The target was a bacterial GAF domain-containing protein.

Target sequence: MSVLDEIRSVLASAYSRMEKAERIAELIRKSHAYRWVGVYDVDGDEIAVIAWSGPKEPSYARFPVSEGLCGAAVRSKAAVVVDDVTKDPRYLTTFDSTRSEIVVPVLHPATGAALGVIDVESERRDAFSDDDRALLEGCASALTGLWE

Starting minibinder sequence: QREFDYSELSTKEAFDFAARIVDEMEAKGLTTEEEQKARKEEVREKYGLSEREYKFFVVNVRDELRRRQ

The two are predicted to dock like this:
């Protein structure tokens, strides 16, 4: 069963929205052995964590869409891949140990509105390839059911 | 009694809940980490928060306290 099929199965379950998001973050994290995965809501001018999978909670549970790489992905409606966050002034610290990050927006399939983001962070520089981006964009597409 | 189900809250409702708890802490003059920790534990017991739910509640309270500094 693909990670996309597993995501769809969780979305169809009777779990709460928070539990669905946590289980989906875990599925994504384990699919490619990512260090940390967060699933975030976009609510007006703010981005707010729904759930995460990984060793620690994020430094910020809520922040403006004007901030961070998550904000950049929301505003551009496109994936943001940063090979070294220590060199990117947009980075809002999630963890001091983070060195690279990929953020993929969850876009409403009919309207293109940014519903949320998937945030993936690594302690290694250059951790995310085009294959990771394609996987995460597929996950983001499947994840749209979390907003229904 | 658990008429309140934390797991059904939206992210906005969860933040609003944490903000109300922080308002209460300020009104009661609970300013030390120990006092604030004790209040969070009281909330856990009062609302019957699961381990998962308490984890998110604590993060939201932390963020709200930081925002007010």
């Amino acid at each position: 069963m693909s990670v996309l099929d597993e995501i769809r199965s969780v979305l169809a379950s009777a779990y709460s929205r928070m539990e669905k998001a946590e289980r989906i973050a875990e599925l994504i994290r384990k699919s490619h052995a990512y260090r940390w995965v967060g699933v975030y809501d976009v609510d007006g001018d703010e981005i707010a964590v729904i759930a995460w999978s990984g060793p620690k909670e994020p430094s910020y549970a809520r922040f403006p869409v004007s901030e961070g790489l998550c904000g950049a992905a929301v505003r551009s409606k496109a994936a943001v891949v940063v090979d070294d966050v220590t060199k990117d002034p947009r980075y809002l610290t999630t963890f001091d140990s983070t060195r690279s990050e990929i953020v993929v927006p969850v876009l409403h399939p009919a309207t293109g509105a940014a519903l949320g983001v998937i945030d993936v962070e690594s302690e290694r520089r250059d951790a995310f390839s085009d294959d990771d981006r394609a996987l995460l964009e597929g996950c983001a597409s499947a994840l749209t059911g979390l907003w229904e | 009694q658990r008429e309140f189900d934390y797991s059904e809250l939206s992210t906005k409702e969860a933040f609003d809940f944490a903000a109300r708890i922080v308002d209460e802490m300020e009104a009661k003059g609970l300013t030390t980490e120990e006092e604030q920790k004790a209040r969070k534990e009281e909330v856990r017991e009062k609302y019957g928060l699961s381990e998962r739910e308490y984890k998110f509640f604590v993060v939201n309270v932390r963020d709200e306290l930081r925002r007010r500094q």

All structures and effects on binding described here were computed, and none was measured in a laboratory.

With E to R at position 64, the binder was predicted to hold the target about as firmly as before. E64, in the binder's third helix, had formed a salt bridge with target R62, whereas arginine found no lasting partner. Binder R62 also lost a hydrogen bond to the backbone of target S59, while binder K12, F56 and V59 gained packing against target R62, I50 and A61, respectively. The salt bridge was apparently dispensable or compensated, and the starting design remained the parent.

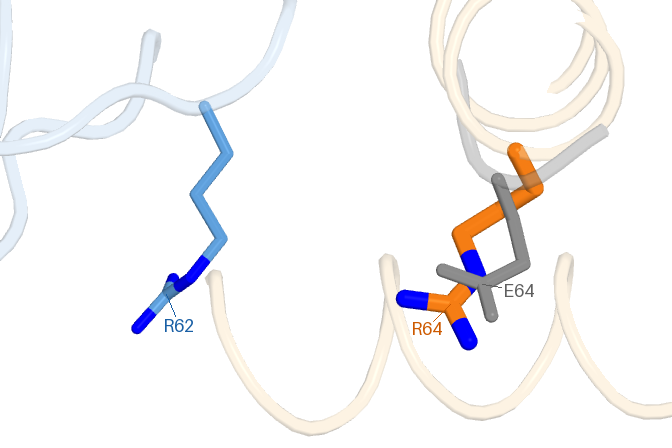
E to R at binder position 64, with the old side chain in gray, the new one in orange and target R62 in blue. Throughout, dashed lines are the polar contacts of just the one model drawn; the discussion ignores those that don't recur across predictions.

The mutant with R to W at position 66 showed a loss of predicted affinity. In the parent's third helix, R66 lay against Y60 in a target loop and hydrogen-bonded to the backbone of the neighboring S59. The mutant could not be placed reliably on the target, so any explanation was tentative, but a rigid, bulky indole may have fitted poorly beside this loop. The mutation was dropped.

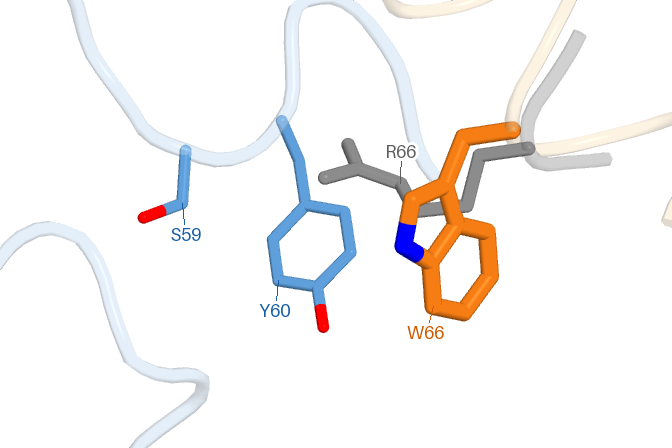
R to W at binder position 66, with target S59 and Y60.

Introduced into the third helix, F to Y at position 56 was a predicted improvement for binding. The phenylalanine had rested against target M18, A51 and W52, where a helix meets a strand. Tyrosine preserved that packing, extended it to target E22 and formed a hydrogen bond with the same glutamate. The site appeared to suit an aromatic ring with a polar tip, able to cover nonpolar surface and donate to the carboxylate at its edge. This mutant became the parent.

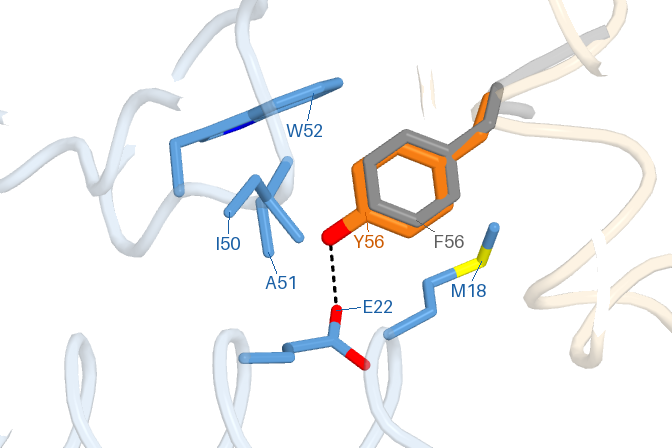
F to Y at binder position 56, with target M18, E22, I50, A51 and W52.

The binder bearing R to K at position 44 fell far short of the parent in predicted binding. R44, in the binder's second helix, had no persistent contact with the target, and the mutant gave no trustworthy bound arrangement. Interface contacts did not explain so large a penalty for a change that conserved charge. Arginine was retained.

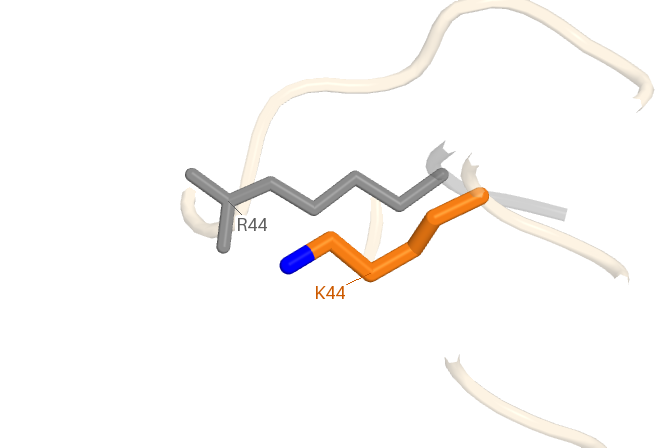
R to K at binder position 44, with the mutant laid onto the parent's pose and no target residue near enough to be drawn.

Changing M to I at position 25 was expected to make binding weaker. Neither side chain engaged the target consistently from this site in the binder's first helix, so the contacts offered no explanation. A β-branched residue may have suited the helix or its internal packing less well than methionine. The parent was kept.

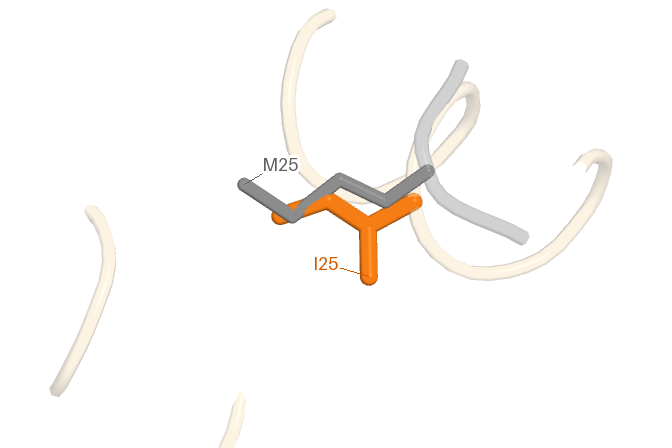
M to I at binder position 25, with no target residue near enough to be drawn.

For K to G at position 55, computed binding was lower. From the third helix, K55 had paired its charge with target E22 and leaned against target W52. Glycine lost the salt bridge and only grazed the tryptophan. Binder R52 also lost packing against target E19, and new contacts from binder S7 to target S16 and E19, and from binder R67 to target R62, did not make up the difference. Lysine probably served through both its charge and its aliphatic stem, although glycine may also have loosened the helix. The mutation was discarded.

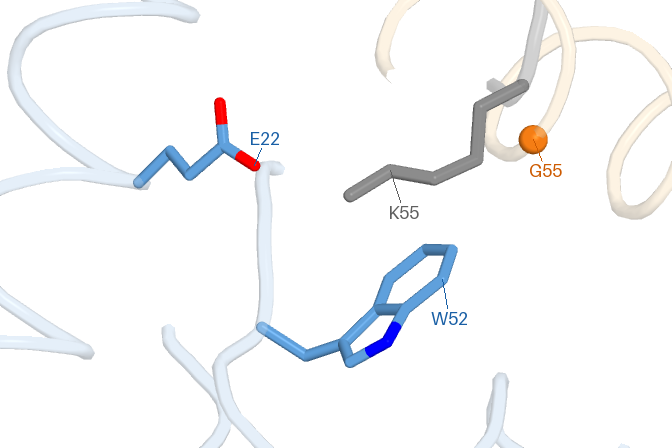
K to G at binder position 55, with target E22 and W52.

With S to G at position 7, the binder held the target more firmly in the prediction. The serine, in the loop preceding the binder's first helix, had only brushed target S16, R17 and M18. Glycine formed a main-chain hydrogen bond with the backbone of target M18. Its small size and conformational freedom plausibly let the loop settle against the start of the target helix. The mutation was carried forward.

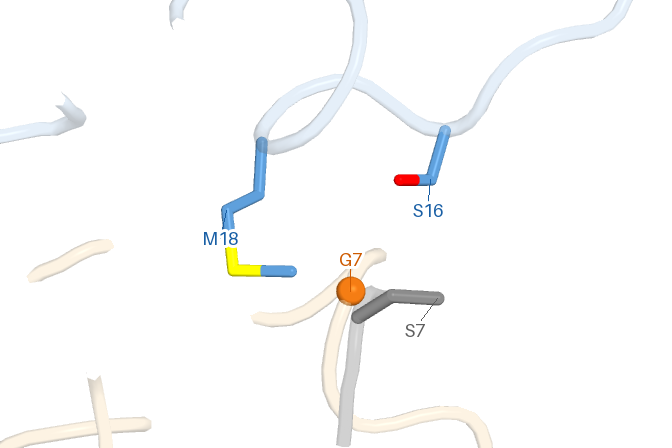
S to G at binder position 7, with target S16 and M18.

Reverting Y to F at position 56 in this new parent brought a large loss of predicted affinity. The ring still lay against target M18, E22, A51 and W52, but the hydrogen bonds that tyrosine made here, to E22 and to the backbone of W52, were gone. Because the packing partners were unchanged, the comparison pointed to the hydroxyl as the source of the advantage. Y56 stayed.

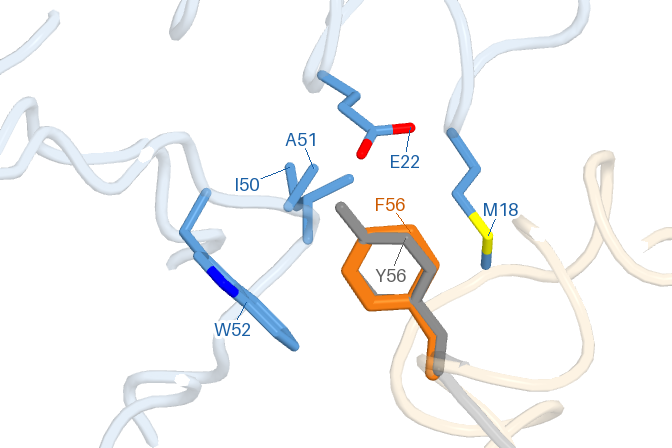
Y to F at binder position 56, with target M18, E22, I50, A51 and W52.

In the binder's N-terminal loop, E to N at position 8 improved predicted binding. Glutamate had simply rested against target S16. Asparagine kept that contact and added a hydrogen bond to the backbone of target R17, although binder T11 lost its packing against target I50. A short, neutral amide seemed better matched to this stretch of main chain than a longer carboxylate. The mutant became the parent, now carrying G7, N8 and Y56.

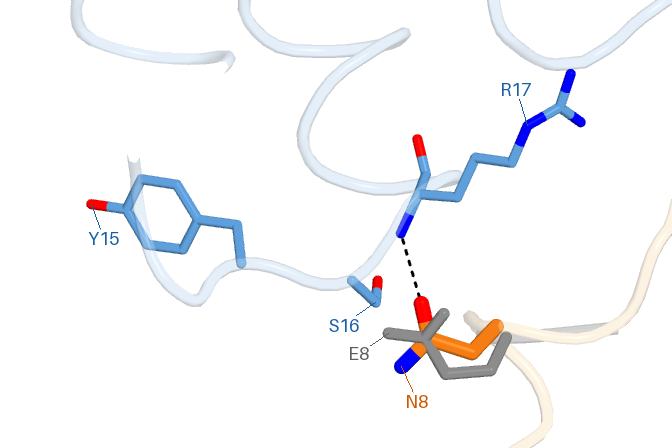
E to N at binder position 8, with target Y15, S16 and R17.

The binder bearing G to W at position 7 was predicted to underperform the parent by a wide margin. In this parent, G7 was hydrogen-bonded backbone to backbone with target R17 and M18. Tryptophan replaced that pairing with a backbone hydrogen bond to target S16 and packing against M18 and E19. The disturbance spread, as binder N8 lost its contacts with target S16 and R17, and binder T11 lost target A48. The indole probably displaced the loop, whose close approach was worth more than added nonpolar contact. Glycine was retained.

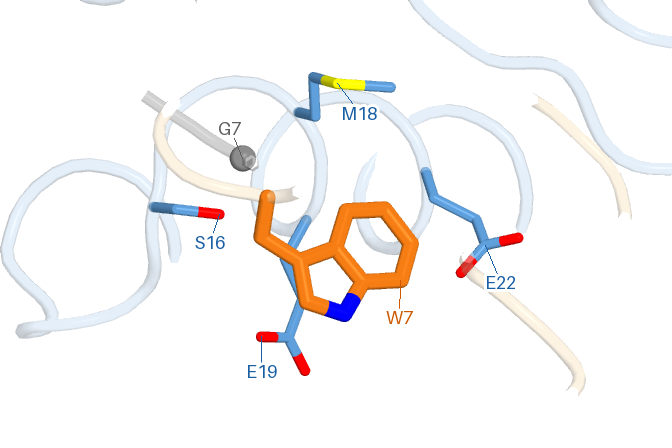
G to W at binder position 7, with target S16, M18, E19 and E22.

Changing Y to F at position 56, this time with N8 present, was expected to weaken binding. Phenylalanine again kept the ring's packing partners but could not hydrogen-bond to target E22. In addition, binder R52 and E53 drew away from target M18, and binder T11 from target A48. The hydroxyl may therefore have helped to seat the surrounding interface as well. The parent was unchanged.

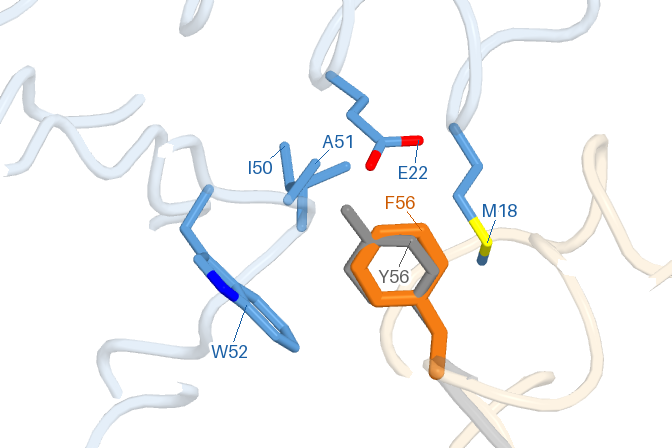
Y to F at binder position 56 in the N8 background, with target M18, E22, I50, A51 and W52.

For Y to R at position 56, modelled binding was much lower. Arginine lay against target M18, V49 and W52 and hydrogen-bonded to the backbone of V49 and I50, giving up the tyrosine's contacts with E22 and A51. Binder D63 also lost its hydrogen bond to the backbone of target A61, and binder T11 its packing against target A48. Despite its complementary charge, arginine formed no salt bridge with E22, suggesting that the ring was needed to position a donor there. The mutation was rejected.

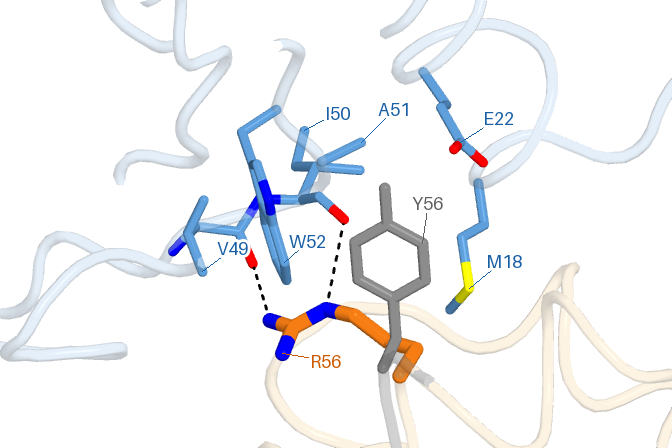
Y to R at binder position 56, with target M18, E22, V49, I50, A51 and W52.

With R to N at position 62, the binder was predicted to grip the target about as firmly as the parent did. Binder R62, in the third helix, had packed against target E57, formed a salt bridge with it and hydrogen-bonded to the backbone of target P58. The shorter asparagine maintained none of these contacts, and binder T11 lost target A48. Such polar interactions with a loop may have gained little over solvation by water. With no advantage, the mutation was not adopted.

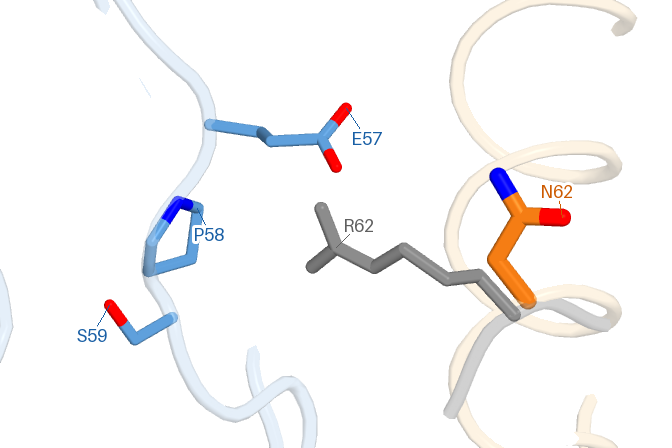
R to N at binder position 62, with target E57, P58 and S59.

The mutant with F to A at position 15 showed a gain in predicted affinity. From the binder's first helix, F15 had lain against target A48, A61 and R62, whereas alanine made only glancing contact with that arginine. Binder T11, a turn away, regained packing against target I50 and formed a backbone hydrogen bond to target R62, while binder E64 lost its salt bridge to the same residue. Removing the ring probably allowed the start of the helix to sit better on the target's strands. This mutant became the parent.

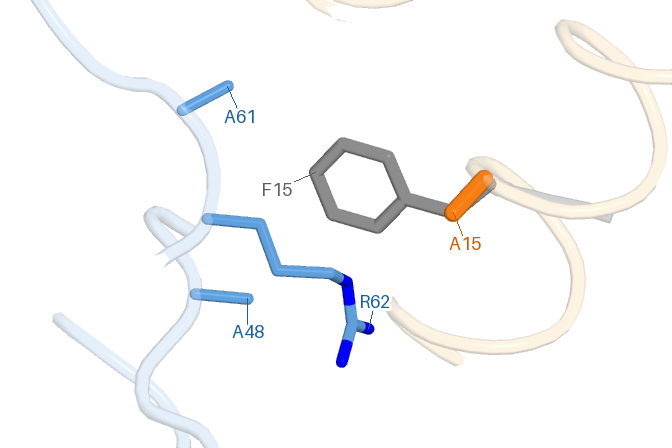
F to A at binder position 15, with target A48, A61 and R62.

Introduced into this parent, R to S at position 66 was an essentially neutral change for predicted binding. R66 now only packed against target Y60, and serine had no sustained contact. That packing evidently contributed little, so the earlier penalty for tryptophan more likely reflected its bulk than the absence of arginine, although the parents differed. R66 was kept.

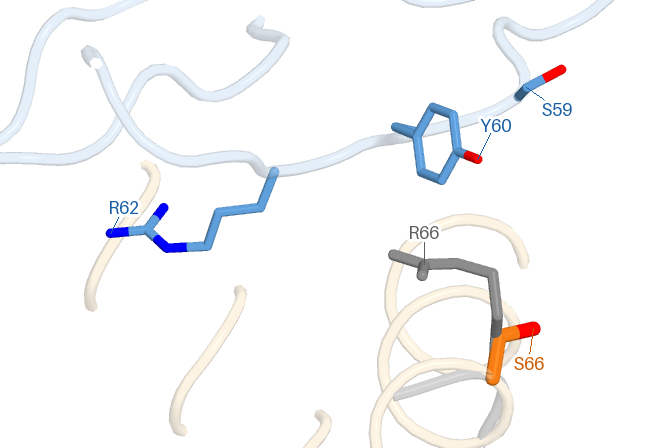
R to S at binder position 66, with target S59, Y60 and R62.

The binder bearing R to N at position 62, now alongside A15, performed much like the parent in the prediction. Asparagine again had no stable partner, forfeiting a salt bridge with target E57 and hydrogen bonds to the backbone of target P58 and S59. Parity in both backgrounds suggested that these contacts were largely optional. The parent was retained.

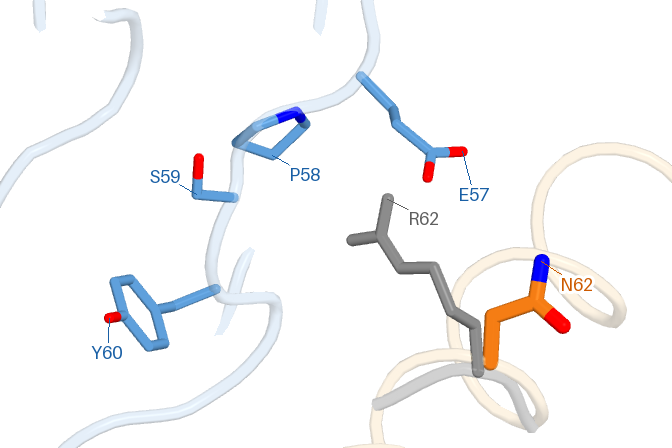
R to N at binder position 62 in the A15 background, with target E57, P58, S59 and Y60.

Changing Y to R at position 56 in the A15 background was expected to make binding weaker. Arginine kept contact with target M18 and hydrogen-bonded to the backbone of target I50, but lost the tyrosine's packing against E22, A51 and W52 and its hydrogen bonds to E22 and the W52 backbone. A restored hydrogen bond from binder R66 to the backbone of target S59 did not compensate. The flexible side chain again seemed a poor substitute for the ring, and tyrosine stayed.

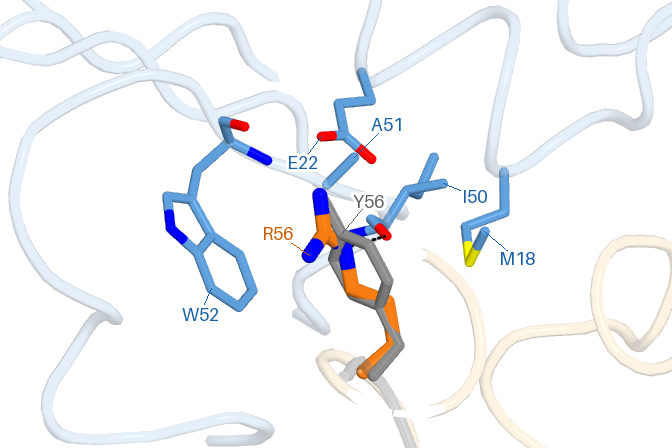
Y to R at binder position 56 in the A15 background, with target M18, E22, I50, A51 and W52.

The best design overall carried S to G at position 7, E to N at position 8, F to A at position 15 and F to Y at position 56. Its interface was modelled with confidence, and it was predicted to bind far better than the starting design.

Final sequence: QREFDYGNLSTKEAADFAARIVDEMEAKGLTTEEEQKARKEEVREKYGLSEREYKYFVVNVRDELRRRQ

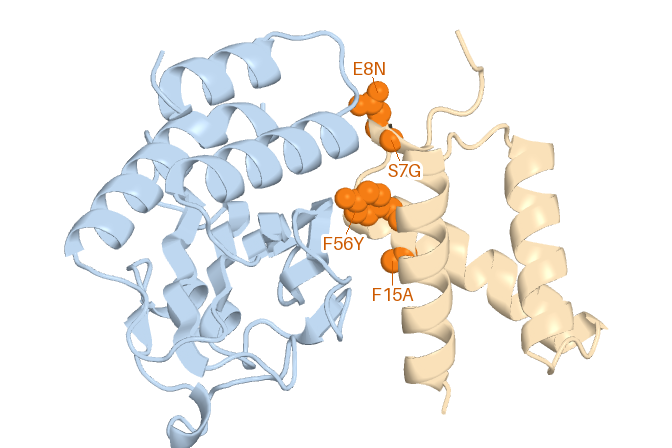
The final complex, with the target in pale blue, the binder in pale orange and the side chains that differ from the start as orange spheres.

Against this target, the predictions favored a binder anchored on the patch formed by target M18, E22, A51 and W52. Tyrosine at binder position 56 supplied both a ring and a hydrogen-bond donor, and neither phenylalanine nor arginine could replace it. Beside it, lysine at position 55 suited the charge of target E22 and the surface of W52. Binder R52 added salt bridges to target E19 and E22, although its contribution was never tested by mutation.

At the binder's N-terminal end, the predictions favored close approach over bulk. Glycine at position 7 and asparagine at position 8 engaged the backbone of target M18 and R17. Alanine at position 15 appeared to make room for binder T11, itself unmutated, against target D41, A48, I50 and R62. By contrast, the contacts of binder positions 62, 64 and 66 with target E57 through R62 could be given up with little predicted cost. The changes to avoid were large aromatic residues at binder positions 7, 15 and 66, glycine at position 55 and any loss of the tyrosine at position 56. The predictions also favored leaving binder M25 and R44 in place, even though neither made lasting contact with the target.